# Mutating a minibinder against an aminoglycoside phosphotransferase family protein

The binder covers a short helix, a neighbouring strand and several loops on an aminoglycoside phosphotransferase family protein from Actinomycetes. This surface mixes prolines, leucines and aromatic rings with acidic side chains.

Target sequence: MERVGDTVRRPLYPWSPSVHDLLLHLERIGFPYSPRFLGLDDEGREVLTYLEGESGGTGWTKVAGEAGLRAMARLLRDFHDAVRDHRPATAWAAHDGTFGAGEFLAHGDFGPWNLVWRGTTPIGILDWDYVWPAPPLHDVAYALEYVAPFRDDDFARDSLHHREPPDRRRRLEIFAEAYGLSSTAGLADEVIAAQELVLRRVERLAAAGHQPHVTWQQTGVLARSAAHLAWSRSHRALFA

Starting binder, 77 residues: MIEIKPNELKIKFGGKDYVIYIKKIFNYSEEDLKIIIELLKEVLKDKELTSKEYKFVKSLLFYIEILVEFKREKEKR

Modelled complex:
């Protein structure tokens, strides 16, 4: 990714036209939290608007407290309301574009590091390469893996800055309520299902020769993902 | 001769001037996209293209071919 003035330049992928079509839809309906697609540059790269703010690793600190956690969940709901009726018949990364029952487009990588922050208010969503038709709670479940978190206490201390073990049930409830769910029933199992689904998708991307997923398969990243899944399966009680 | 701006591609070819607006091609019919594909295929035969122009036109051709598939899938509805 290269910043050029008020724009960013990124390489094209086979799913880039599908992503650009989505970004044009979001622009047309006035959804304010996505980059705008401006076209292609003379090197054949996509040209997107730059979203000013804090992003990447600093995003973890933004969801440590409850205010940022709520704001992240509300943004996700706003995105899903904007995208629910956008149902193109086109392919996405490792997905043929077919919508199953109840499915709509998920961001596919909705974590705090992919948001643009001003203070604890998210003002943008980045990294649209993993959009796909997915179960209706997939993005919620994906986000909760990281922000509840569905990780051990060392992760919560080191990434989320929780010196004491976090109240994972409360954080799950806060996120679910801010997103607009009437209940957290079954949500821990949705997180486990999303972890399984993502692992299978990464395996398909690696098998198709896509980077970085080939490297991830070769270097043990997938083994860590399997360990995270096992942790979730053995710690459901923390979320009840 | 090819002039490239993010949303605007100008091509001088076969004694004619063509302008393609990248964001607008998402609204073109399958038939119109195929016309653009055939133009770009003929442009790729031009021995006067720079290496940079050739690479760009190949990338654009691939991109538009994917859009044609998008139009075909939508029409199956």
């Amino acid at each position: 990714m290269e910043r050029v003035g008020d724009t960013v330049r990124r390489p094209l992928y086979p799913w880039s036209p599908s992503v650009h079509d989505l970004l044009l839809h979001l622009e047309r309906i006035g959804f304010p939290y996505s980059p705008r697609f401006l076209g292609l540059d003379d090197e054949g790269r996509e040209v997107l608007t730059y979203l000013e703010g804090e992003s990447g690793g600093t995003g973890w600190t933004k969801v440590a407290g409850e205010a940022g956690l709520r704001a992240m969940a509300r943004l996700l709901r706003d995105f899903h309301d904007a995208v629910r009726d956008h149902r193109p018949a086109t392919a996405w990364a490792a997905h043929d574009g077919t919508f199953g029952a109840g499915e709509f487009l998920a961001h596919g990588d909705f974590g705090p590091w992919n948001l643009v922050w001003r203070g604890t208010t998210p003002i943008g969503i980045l990294d649209w390469d993993y959009v796909w038709p997915a179960p209706p709670l997939h993005d919620v479940a994906y986000a909760l893996e990281y922000v509840a978190p569905f990780r051990d206490d060392d992760f919560a201390r080191d990434s989320l800055h929780h010196r004491e073990p976090p109240d994972r049930r409360r954080r799950l409830e806060i996120f679910a309520e801010a997103y607009g769910l009437s209940s957290t029933a079954g949500l821990a199992d949705e997180v486990i299902a999303a972890q399984e689904l993502v692992l299978r998708r990464v395996e398909r991307l690696a098998a198709a020769g896509h980077q970085p997923h080939v490297t991830w398969q070769q270097t043990g990243v997938l083994a860590r993902s399997a360990a995270h899944l096992a942790w979730s399966r053995s710690h459901r009680a923390l979320f009840a | 001769m090819i002039e490239i701006k993010p949303n605007e591609l100008k091509i001088k070819f076969g004694g004619k001037d063509y302008v393609i607006y990248i964001k607008k091609i998402f609204n073109y019919s399958e038939e119109d996209l195929k016309i653009i594909i055939e133009l770009l295929k003929e442009v790729l035969k031009d021995k006067e293209l720079t290496s940079k122009e050739y690479k760009f036109v190949k990338s654009l051709l691939f991109y538009i071919e994917i859009l044609v598939e998008f139009k075909r899938e939508k029409e199956k509805r």

Every structure and binding outcome here comes from computation, and none is measured.

## P6→I and F56→Y

Problem: What is the expected binding outcome of P6→I with F56→Y?

Solution: Binding is predicted to improve. In a binder loop, I6 keeps proline's contacts with target G39 and V47 and its backbone hydrogen bond to L40, and also reaches L38. On binder helix 3, Y56 stays against target D42 but trades G44 for L40 and D41. Either mutation may help by covering the strand more fully. Both carry forward.

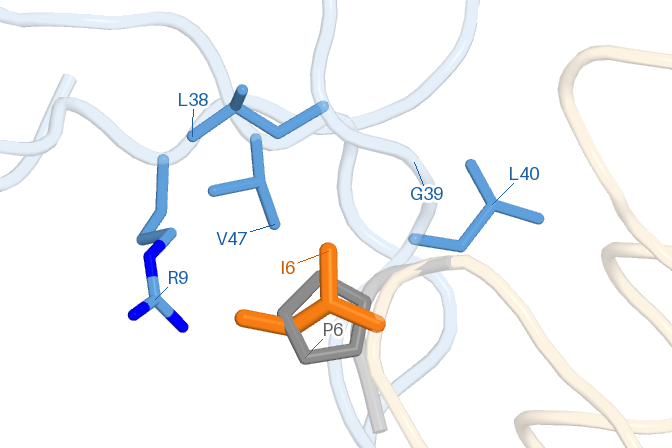
P6→I beside target L38, G39, L40 and V47, with the old side chain gray, the new one orange and target residues blue. Here and below, any dashes link polar atoms that lie close in one sampled model; the description keeps to bonds found in a majority of the models.

## K23→R and Y56→F

Problem: Does K23→R with Y56→F improve binding, or is it a liability?

Solution: Neither; the prediction is neutral. On binder helix 1, R23 preserves lysine's packing and salt bridge to target E27, adding a hydrogen bond to the F37 backbone. Binder F56 touches the same residues as tyrosine. The best design so far stands.

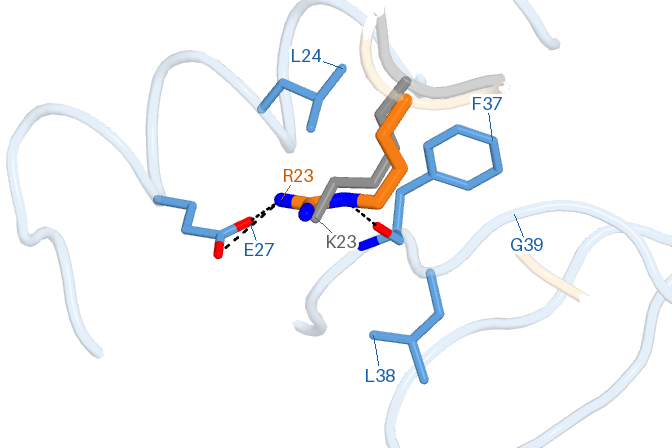
K23→R near target L24, E27, F37 and L38.

## I6→V and E73→A

Problem: Can you tell whether I6→V with E73→A improves or worsens binding?

Solution: It looks neutral in the model. The smaller valine still reaches target L38, G39 and V47, while position 73 on binder helix 3 only grazes target A89 with either side chain. Neither mutation is kept.

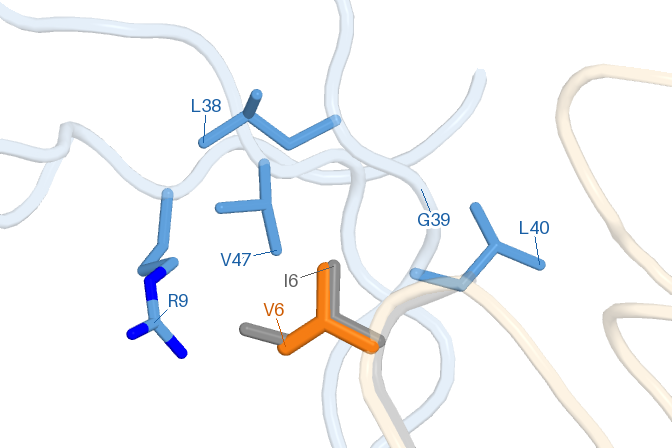
I6→V near target L38, G39, L40 and V47.

## D17→T and F62→W

Problem: Should we expect D17→T with F62→W to boost binding?

Solution: No, expect little change. Binder position 17, on strand 3, has no lasting target contact either way. On helix 3, the larger W62 adds target L12 to Y13 and P14, while binder S59 loses target G44. The pair is dropped.

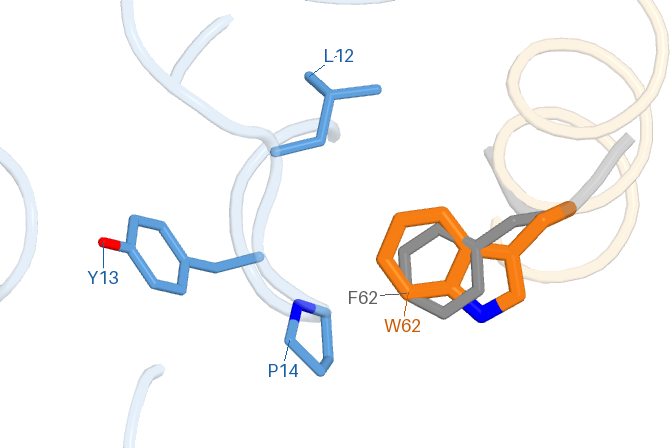
F62→W beside target L12, Y13 and P14.

## S59→R and F70→M

Problem: What outcome is expected from S59→R with F70→M?

Solution: Predicted binding is about unchanged. On binder helix 3, R59 swaps serine's contact with target G44 for a hydrogen bond to the E43 backbone. M70 keeps target T90 and exchanges P17 and S18 for D21. These trades may cancel, and neither is adopted.

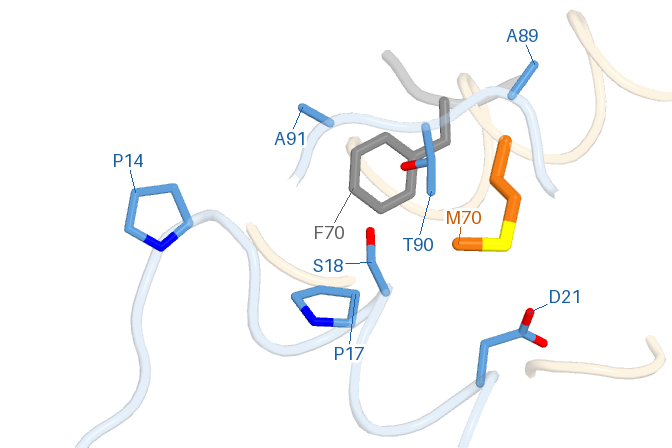
F70→M among target P17, S18, D21 and T90.

## L60→Y and R77→F

Problem: Is L60→Y with R77→F an improvement or a liability?

Solution: It is a predicted liability. Y60 on binder helix 3 rests against target L40, which leucine only brushes, but terminal F77 loses arginine's contact with target A89. Binder K23 also loses its salt bridge to target E27. The losses may outweigh the added packing, and the pair is discarded.

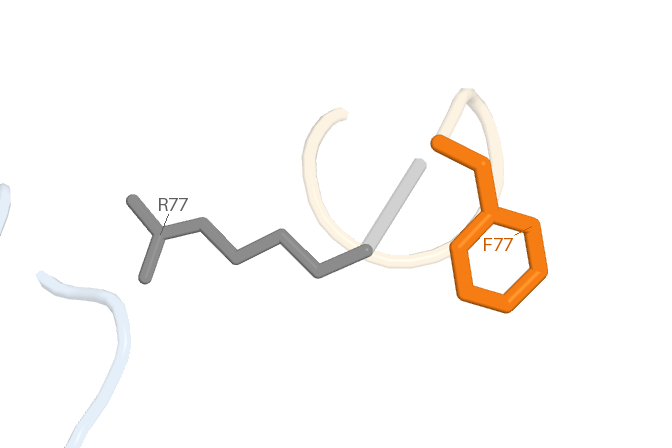
R77→F, with the old binder laid onto the new pose and no target residue close enough to draw.

## I66→G and K74→F

Problem: Does I66→G with K74→F improve or worsen binding?

Solution: It worsens modelled binding. Both sit on binder helix 3. F74 settles on target A89, which lysine hardly reaches, but G66 gives up isoleucine's packing against target P14 and P17. Glycine offers those rings no side chain and may also loosen the helix. Neither is kept.

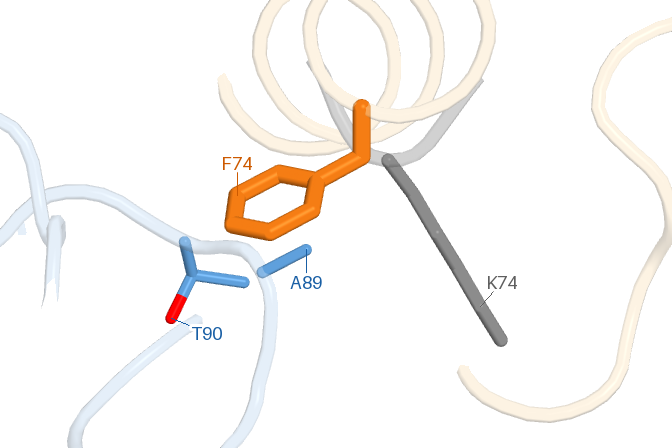
K74→F beside target A89 and T90.

## K5→R and F70→M

Problem: Should we expect a boost from K5→R with F70→M?

Solution: No, expect about the same binding. On binder strand 1, R5 retains the positive charge and marginal contact with target L40. The flexible M70 holds target P17 and T90, replacing S18 with D21. The best design so far is unchanged.

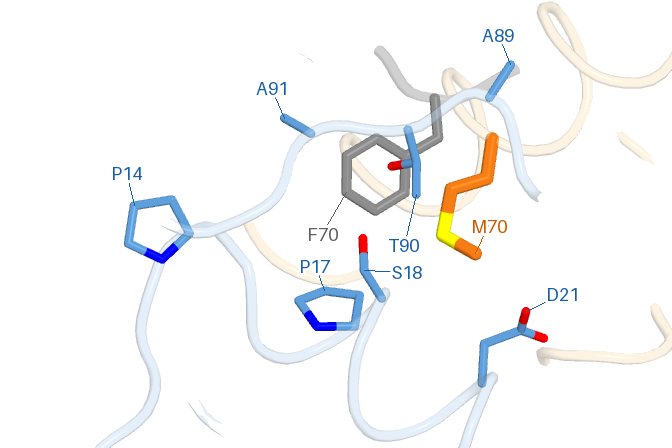
F70→M near target P17, S18, D21 and T90.

## K23→Y and E73→D

Problem: What is the expected effect of K23→Y with E73→D?

Solution: Predicted binding is greatly diminished. Binder Y23 loses lysine's packing against target L24, F37 and L38 and the salt bridge to E27. Binder D73 loses only a faint touch on target A89. Position 23 is the likelier cause, since a neutral ring cannot supply a flexible stem and positive tip. Both are discarded.

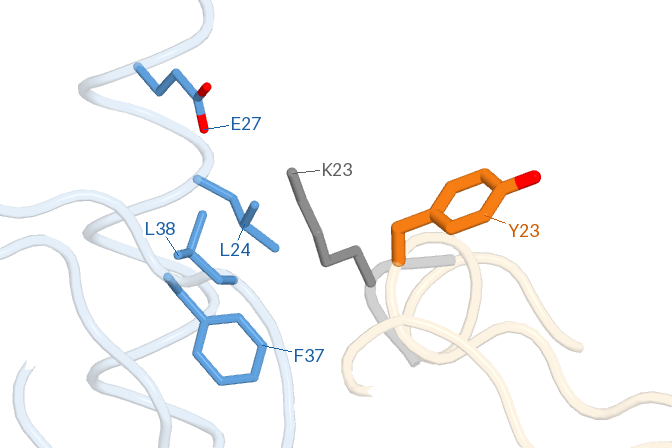
K23→Y with target L24, E27, F37 and L38.

## K5→F and I22→T

Problem: Does K5→F with I22→T help binding, or is it a liability?

Solution: It is a large predicted liability. Binder F5 still only skims target L40. On helix 1, T22 leaves target F37 and G39 to contact L40 and hydrogen-bond to its backbone. Meanwhile, binder I6 loses its own bond to that backbone and its packing on target L38 and G39. The polar threonine may compete with the binder loop, though neither mutation is tested alone. Neither carries forward.

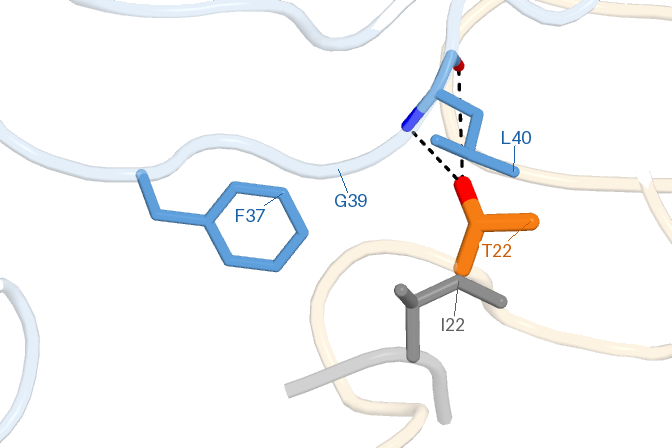
I22→T beside target F37, G39 and L40.

## Y63→R and R77→H

Problem: Can you tell whether Y63→R with R77→H strengthens or weakens binding?

Solution: It sharply weakens computed binding. On binder helix 3, Y63 lies against target L12, P17 and H20 and hydrogen-bonds to H20; arginine retains only L12. Binder H77 loses target A89, and binder F26 loses target H20 and L24. A charged chain probably fills the tyrosine's site poorly. The pair is dropped.

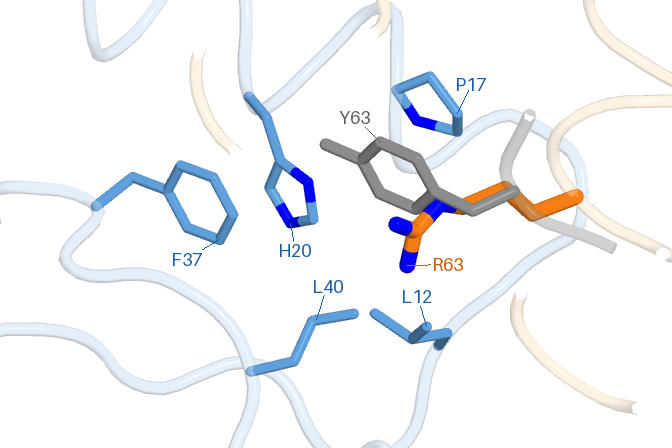
Y63→R among target L12, P17 and H20.

## K23→R and F26→Y

Problem: Should we expect K23→R with F26→Y to boost binding?

Solution: Yes, a boost is predicted. Binder R23 again adds a hydrogen bond to the target F37 backbone. Also on helix 1, Y26 keeps target D21 but moves from H20 and L24 to P17 and T90, where a more polar ring may fit well. Binder R77 gains a hydrogen bond to the target D96 backbone. Since K23→R is neutral alongside Y56→F, Y26 may matter more, but its effect is not isolated. Both join the best design so far.

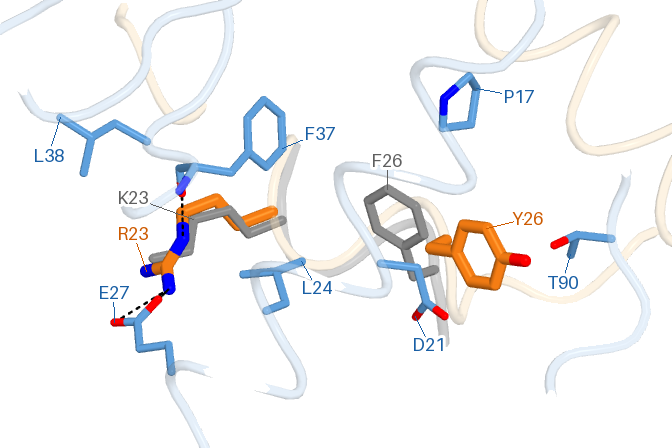
K23→R and F26→Y with target P17, D21, E27, F37 and T90.

## K5→W and L67→F

Problem: What binding outcome is expected for K5→W with L67→F?

Solution: Much weaker binding is predicted. Binder W5 still grazes target L40, and F67 on helix 3 meets target P17 as leucine does. Elsewhere, binder K52, S59 and F62 lose target E43, G44 and L12, respectively. Added bulk may shift the helix, but the contacts hardly explain so large a decline. Neither is kept.

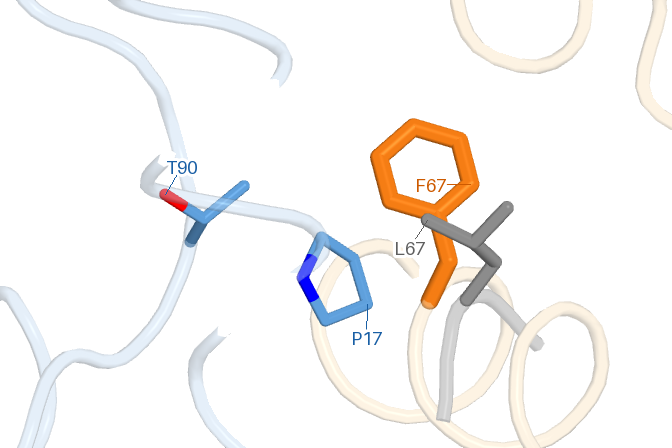
L67→F near target P17 and T90.

## Y56→F and F62→W

Problem: Is Y56→F with F62→W a benefit or a liability?

Solution: It is a liability in the model. Both new rings keep their predecessors' partners, so tryptophan adds nothing: binder F62 already reaches target L12. Binder I22, K52 and S59 lose target G39, E43 and G44, respectively, suggesting a poorer fit. The pair is set aside.

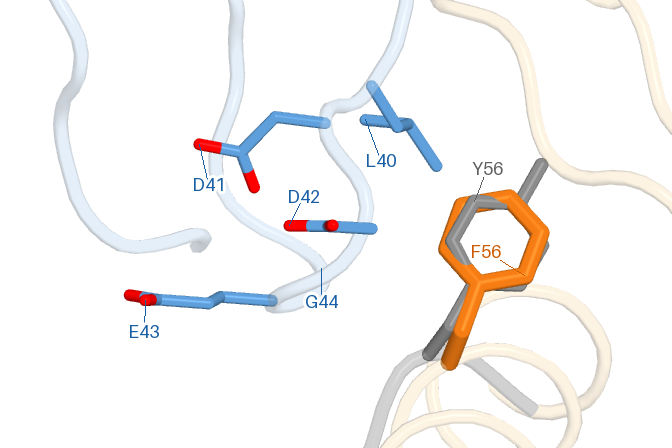
Y56→F beside target L40, D41 and D42.

## F62→W and R77→Q

Problem: Does F62→W with R77→Q improve or worsen binding?

Solution: It worsens predicted binding. Binder W62 keeps target L12, Y13 and P14, while the shorter, neutral Q77 loses the hydrogen bond to the target D96 backbone. Either that loss or the larger ring could be responsible. Neither is adopted.

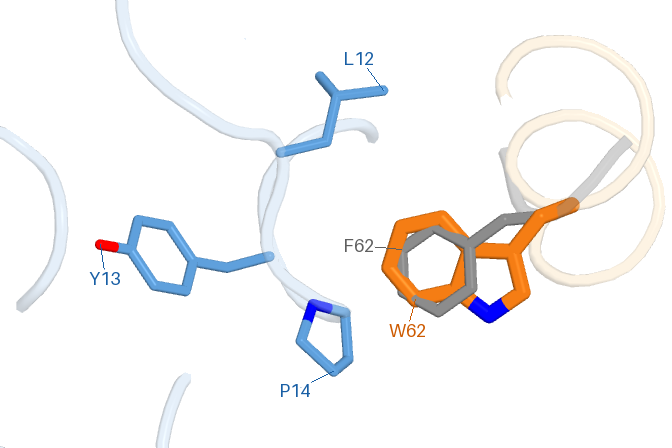
F62→W with target L12, Y13 and P14.

## F62→W and F70→M

Problem: Should we expect a boost from F62→W with F70→M?

Solution: No, expect a decline. Binder W62 gains no partner, M70 keeps target T90 but loses A91, and binder L67 slips off target P17. F62→W recurs in three declines, suggesting a cost in this background, although its earlier pairing with D17→T is neutral. Both mutations are dropped.

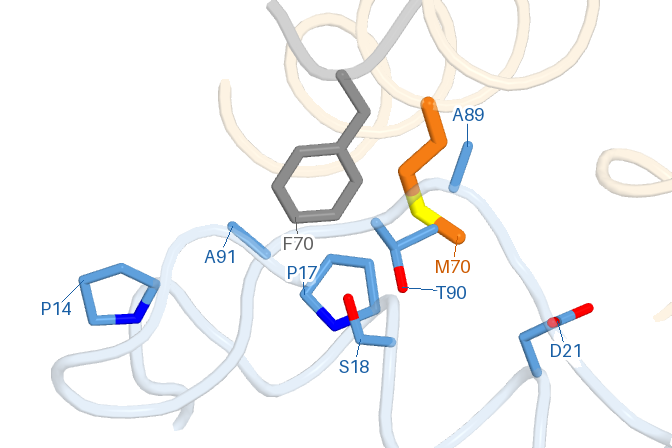
F70→M near target P17, T90 and A91.

## What this target wants from a binder

The best design overall carries P6→I, K23→R, F26→Y and F56→Y. It is predicted to bind far better than the start, with a confidently modelled interface.

Final sequence: MIEIKINELKIKFGGKDYVIYIRKIYNYSEEDLKIIIELLKEVLKDKELTSKEYKYVKSLLFYIEILVEFKREKEKR

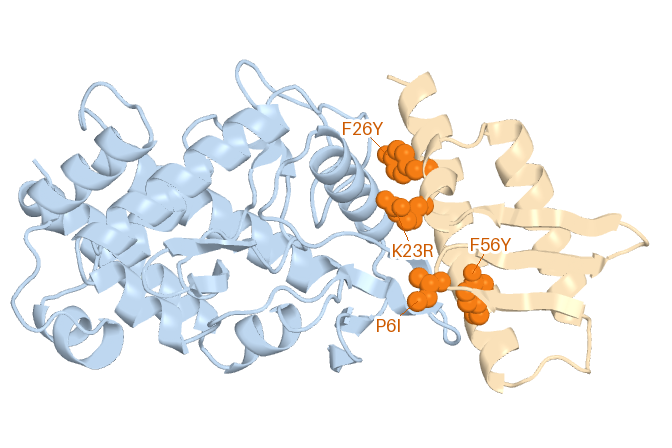
The final complex, with the target pale blue, the binder pale orange and side chains that differ from the start as orange spheres.

Because mutations come in pairs, preferences at single positions are inferences. Along target F37 to D42, the predictions favor branched hydrophobic residues at binder positions 6 and 22, a backbone hydrogen bond from position 6 to target L40, and tyrosine at binder position 56. They favor a long, positive side chain at binder position 23, spanning target L24 and F37 to reach E27.

Around target L12 to D21, they favor binder tyrosines at 26 and 63, phenylalanine at 62, and aliphatic side chains at 66 and 67, with binder R77 reaching the loop at target D96. They disfavor designs that remove the charge at 23, put threonine at 22, arginine at 63 or glycine at 66, or replace R77. Extra aromatic bulk at binder positions 5, 60, 62, 67 or 74 brings no predicted gain in any pairing tried, and usually accompanies a loss.